Client: The target is a DUF4926 domain-containing protein from Methylobacteriaceae, possibly just one domain of it, and the binder is an antibody Fv.

Target: MPGLFGTVSLRSDHTAWDGERVPAGASGTVVEILKDGEAYVVDIAEPFDTVATVRATELDVVVDNG

Starting design: VH: EVQLVESGGGLVQPGGSLRLSCAASGFTLSKNNTHWVRQAPGKGLEWVSAIAKVRSKIYYADSVKGRFTISRDNSKNTLYLQMNSLRAEDTAVYYCARQDLPLSRDDGYKEVWGQGTLVTVSS VL: DIQMTQSPSSLSASVGDRVTITCQASQDIEDLLNWYQQKPGKAPKLLIYDADTLDTGVPSRFSGSGSGTDFTFTISSLQPEDIATYYCQQTLVMRLTFGQGTKVEIK

How does it sit?

Consultant: Every structure and binding effect here is computed, with no experimental measurement behind it. Numbering is sequential along each chain; HC and LC mark the antibody's heavy and light chains, and unmarked residues are the target's.

W17 is surrounded by HC N33, A52, K53, V54, Y59 and L101, plus LC M94, which also hydrogen-bonds to it backbone to backbone. HC K53 and R55 form salt bridges with E32 and D43, respectively, while HC D106 sits near the like-charged E32.

Client: What about HC D to Y at position 107 with LC L to D at position 32? The aspartate grazes K35; the leucine has no lasting contact.

Consultant: This mutant is predicted to improve binding and becomes the best design so far. HC Y107 packs against K35, plausibly offering its long side chain more surface, and HC D106 trades its proximity to E32 for contact with L34. LC D32 makes no stable contact, though neither mutation is isolated.

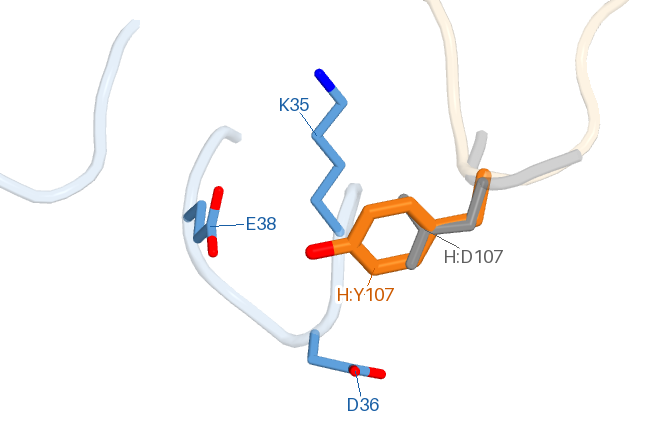
HC D to Y at position 107 near K35, D36 and E38, with the old side chain gray, the new orange and the target blue. Dashes in these pictures mark polar contacts in a single prediction; only those that persist from model to model count as bonds in the text.

Client: From there, HC R to K at position 55 and R to L at 105? The first pairs with D43; the second brushes L34 and K35.

Consultant: It scores below the best design so far. HC K55 keeps the salt bridge and HC L105 meets K35, but HC D106 loses L34 and its hydrogen bond to the K35 backbone, which may explain the drop.

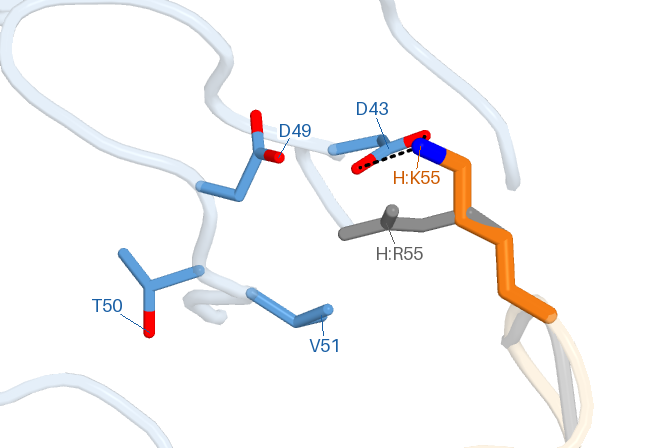
HC R to K at position 55, with D43, D49, T50 and V51.

Client: HC K to W at position 53, HC S to Y at 104 and LC V to N at 93? These touch W17 and E32, T53, and G19, respectively.

Consultant: Binding is predicted to weaken sharply. HC Y104 hydrogen-bonds to E32 and reaches L34 and V41, while LC N93 stays on G19. HC W53 lies against V31 and E32 but cannot form a salt bridge, a likely cost.

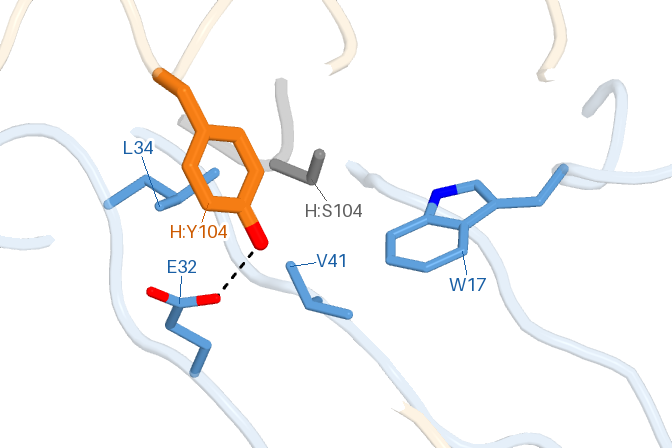
HC S to Y at position 104, the old binder overlaid on the new pose, with W17, E32, L34 and V41.

Client: HC N to D at position 33 and S to T at 104, which contact W17 and T53?

Consultant: The pair is predicted to destabilize the complex greatly. The pose shifts, HC D33 leaves W17, HC T104 moves to L34, and HC K53 loses W17 and E32. A negative charge may be unwelcome beside the tryptophan ring.

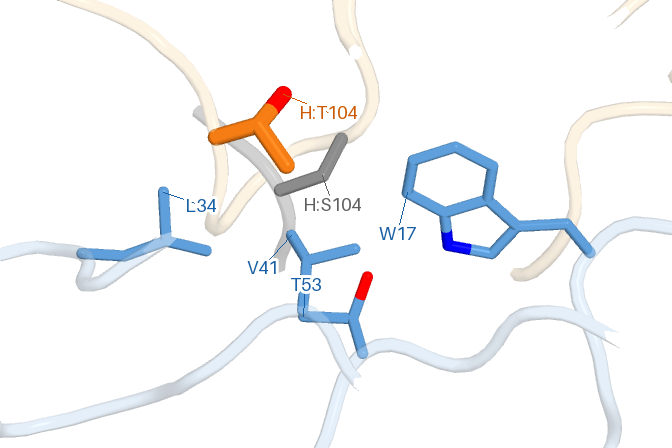
HC S to T at position 104, with W17, L34, V41 and T53.

Client: HC N to F at position 33 and L to V at 101? Both rest on W17.

Consultant: That scores far below the best design so far. HC F33 holds W17, but the shorter HC V101 and the unchanged HC A52 lose it. The fit around this ring seems to depend on shape as well as hydrophobicity.

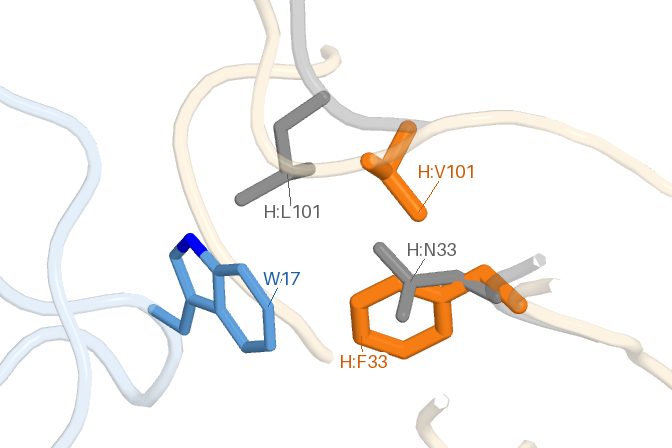
HC N to F at position 33 and L to V at 101, around W17.

Client: HC A to I at position 52, against W17, and S to R at 104, against T53?

Consultant: They are predicted to impair binding severely. HC I52 keeps W17 and HC R104 pairs with E32, yet HC K53 loses W17 and HC L103 loses T53. Added bulk may displace these neighbors.

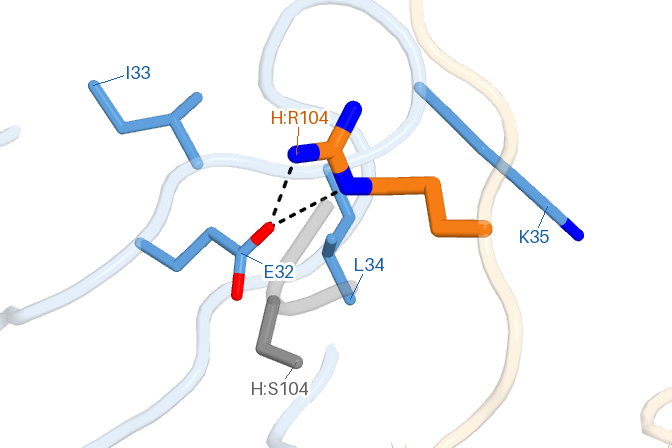
HC S to R at position 104, the old binder overlaid on the new pose, with E32, I33, L34 and K35.

Client: HC V to N at position 54 and K to H at 57? The valine touches W17, V31, D43 and V51; the lysine pairs with D18.

Consultant: Predicted binding is much weaker. HC N54 only hydrogen-bonds to E32, and HC H57 rests on V51. That is probably poor compensation for a hydrophobic cluster and a salt bridge.

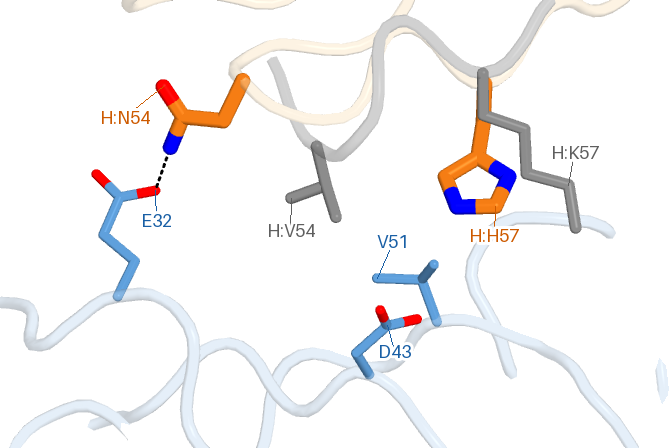
HC V to N at position 54 and K to H at 57, the old binder overlaid on the new pose, with E32, D43 and V51.

Client: HC K to Q at position 53, L to S at 101 and L to P at 103? The first two touch W17, the lysine also pairs with E32, and the third covers T53 and R55.

Consultant: This mutant scores far lower. The pose moves; HC Q53 and S101 keep W17, but the E32 salt bridge becomes a hydrogen bond and HC P103 hardly reaches T53. Lost charge and nonpolar surface could both contribute.

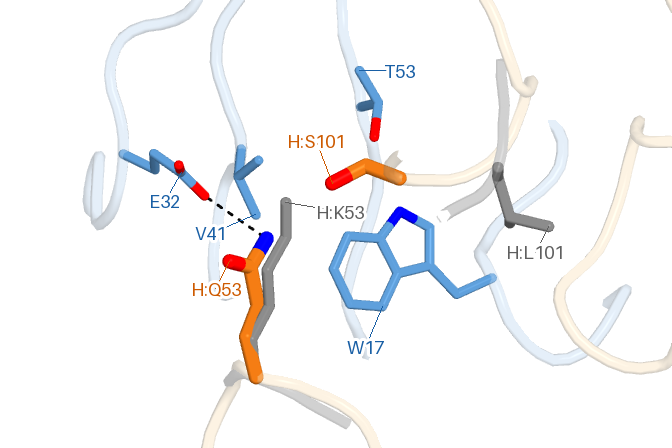
HC K to Q at position 53 and L to S at 101, with W17, E32, V41 and T53.

Client: HC N to T at position 33, Y to K at 59 and L to H at 103? They contact W17, D18, and T53 with R55, respectively.

Consultant: A large loss of complex stability is predicted. HC K59 stays on D18, but HC T33 and H103 only skim W17 and T53. HC R105 also approaches R55, suggesting repulsion on top of looser packing.

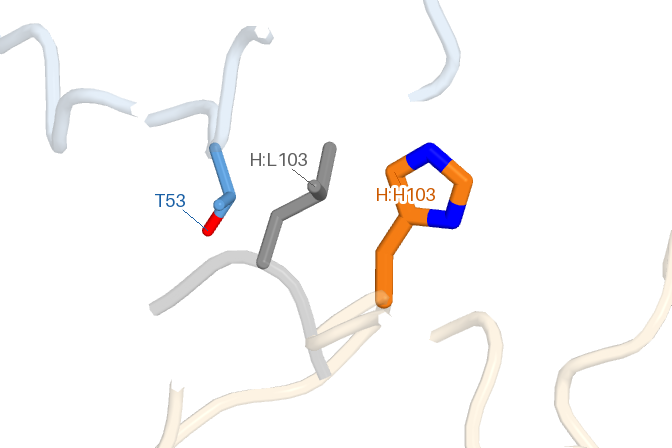
HC L to H at position 103, the old binder overlaid on the new pose, with T53.

Client: HC D to S at position 106 and Y to G at 107? The aspartate touches L34 and bonds to the K35 backbone; the tyrosine lies against K35.

Consultant: They are predicted to weaken binding greatly. Neither replacement holds the target, and HC L103 and S104 lose T53, so the original pair may steady the whole loop.

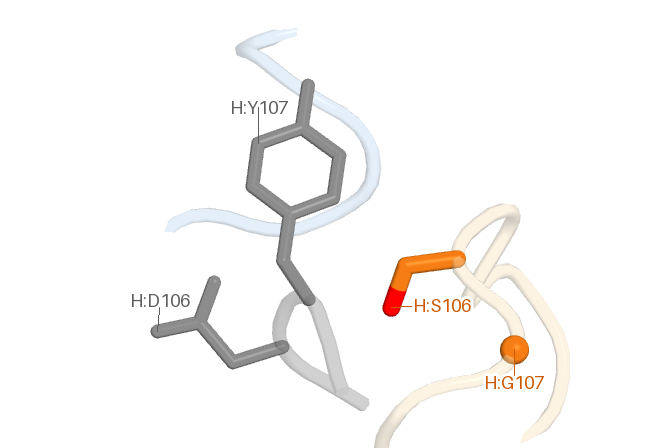
HC D to S at position 106 and Y to G at 107, the old binder overlaid on the new pose.

Client: And with those same contacts at stake, HC D to T at position 106 and Y to S at 107?

Consultant: It scores below the best design so far, though less drastically. HC T106 merely grazes E32 and HC S107 has no lasting partner. Avoiding glycine's flexibility may soften the loss.

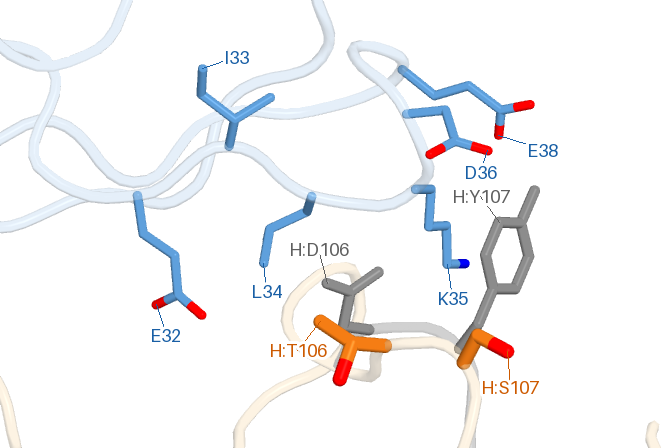
HC D to T at position 106 and Y to S at 107, with E32, L34, K35 and D36.

Client: HC K to R at position 57, LC E to Y at 30 and LC V to T at 93? The lysine pairs with D18, the glutamate has no regular partner, and the valine touches G19.

Consultant: These are predicted to strengthen binding, and all carry forward. In a shifted pose, HC R57 bridges D43 and D49 and packs against T50 and V51, LC Y30 meets R55, and LC T93 meets W17. HC P102 gains a backbone hydrogen bond with K35. Arginine's broad charged tip plausibly suits two neighboring acids, but the credit cannot be divided.

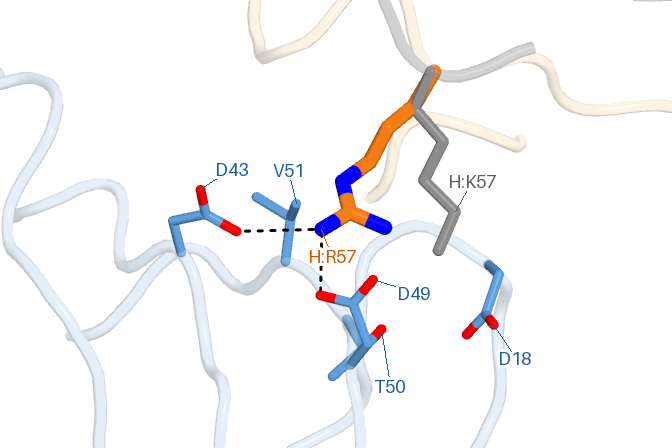
HC K to R at position 57, with D18, D43, D49, T50 and V51.

Client: LC L to Y at position 92 and R to L at 95? The leucine now touches T53; the arginine touches D18 and shares a backbone hydrogen bond with W17.

Consultant: The mutant scores above the best design so far and replaces it. LC Y92 keeps T53 and adds a hydrogen bond to its backbone; LC L95 keeps D18 without the W17 bond. Tyrosine's combination of ring and hydroxyl may be what helps.

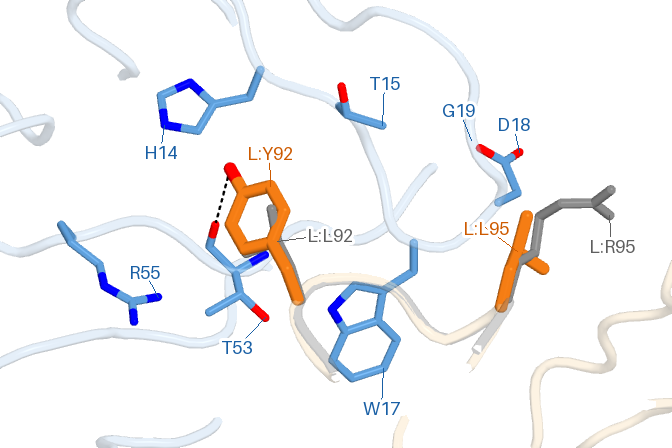
LC L to Y at position 92 and R to L at 95, with W17, D18, T53 and R55.

Client: HC A to F at position 52 and LC D to E at 31? The alanine touches W17; the aspartate bridges K35 and R55, close to E38.

Consultant: The prediction is badly impaired binding. HC F52 keeps W17, but HC V54 loses it, again suggesting crowding. LC E31 retains R55 and stays near E38 while losing K35.

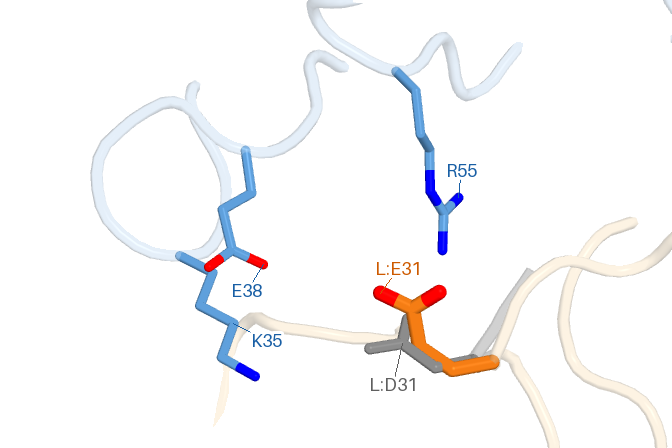
LC D to E at position 31, with K35, E38 and R55.

Client: HC Y to M at position 59 and P to S at 102? The tyrosine covers W17 and D18; the proline packs against K35 and bonds to its backbone.

Consultant: It scores far lower. HC M59 keeps only D18, HC S102 and L103 lose their K35 backbone bonds, and HC R57 swaps D43 and D49 for D18. The aromatic ring and proline's rigidity may both maintain the pose.

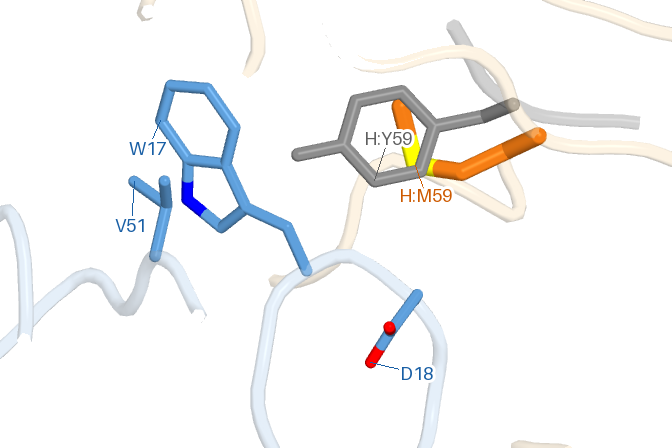
HC Y to M at position 59, with W17, D18 and V51.

Client: LC D to E at position 32 and L to I at 95? The aspartate now bridges K35 and R55; the leucine touches D18.

Consultant: This is predicted to destabilize the complex. LC I95 keeps D18, but LC E32 pairs only with K35. The shorter acid apparently fits better between the two positive charges.

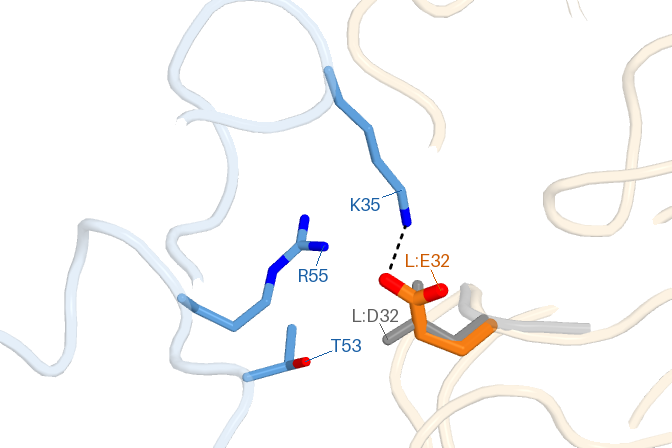
LC D to E at position 32, with K35, T53 and R55.

Client: Which design comes out on top?

Consultant: The one with HC R57 and Y107 and LC Y30, D32, Y92, T93 and L95. It scores far above the start, with a confidently predicted interface.

Final design: VH: EVQLVESGGGLVQPGGSLRLSCAASGFTLSKNNTHWVRQAPGKGLEWVSAIAKVRSRIYYADSVKGRFTISRDNSKNTLYLQMNSLRAEDTAVYYCARQDLPLSRDYGYKEVWGQGTLVTVSS VL: DIQMTQSPSSLSASVGDRVTITCQASQDIYDDLNWYQQKPGKAPKLLIYDADTLDTGVPSRFSGSGSGTDFTFTISSLQPEDIATYYCQQTYTMLLTFGQGTKVEIK

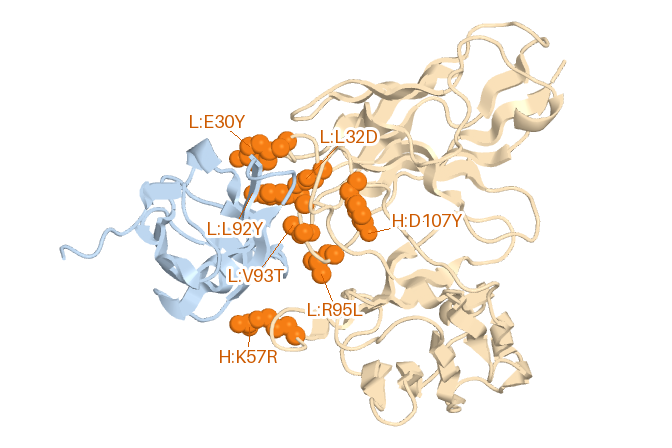
The final complex, target pale blue and binder pale orange, with mutated side chains as orange spheres.

Client: What does this target want from a binder?

Consultant: Mutations came in groups, so individual preferences are inferences. The predictions favor a close, largely nonpolar fit around W17: small HC A52, aliphatic HC V54 and L101, aromatic HC Y59, and LC T93 and M94. They favor positive HC K53, R55 and R57 facing E32, D43 and D49, and aspartates at LC 31 and 32 facing K35 and R55. Tyrosines at LC 30 and 92 cover R55 and T53, while HC P102 and L103 hold the backbone at K35 and D36.

They disfavor bulk at HC 52 or 104, neutral replacements at HC 53 or 57, shrinking HC 101 or 107, and lengthening either LC aspartate to glutamate.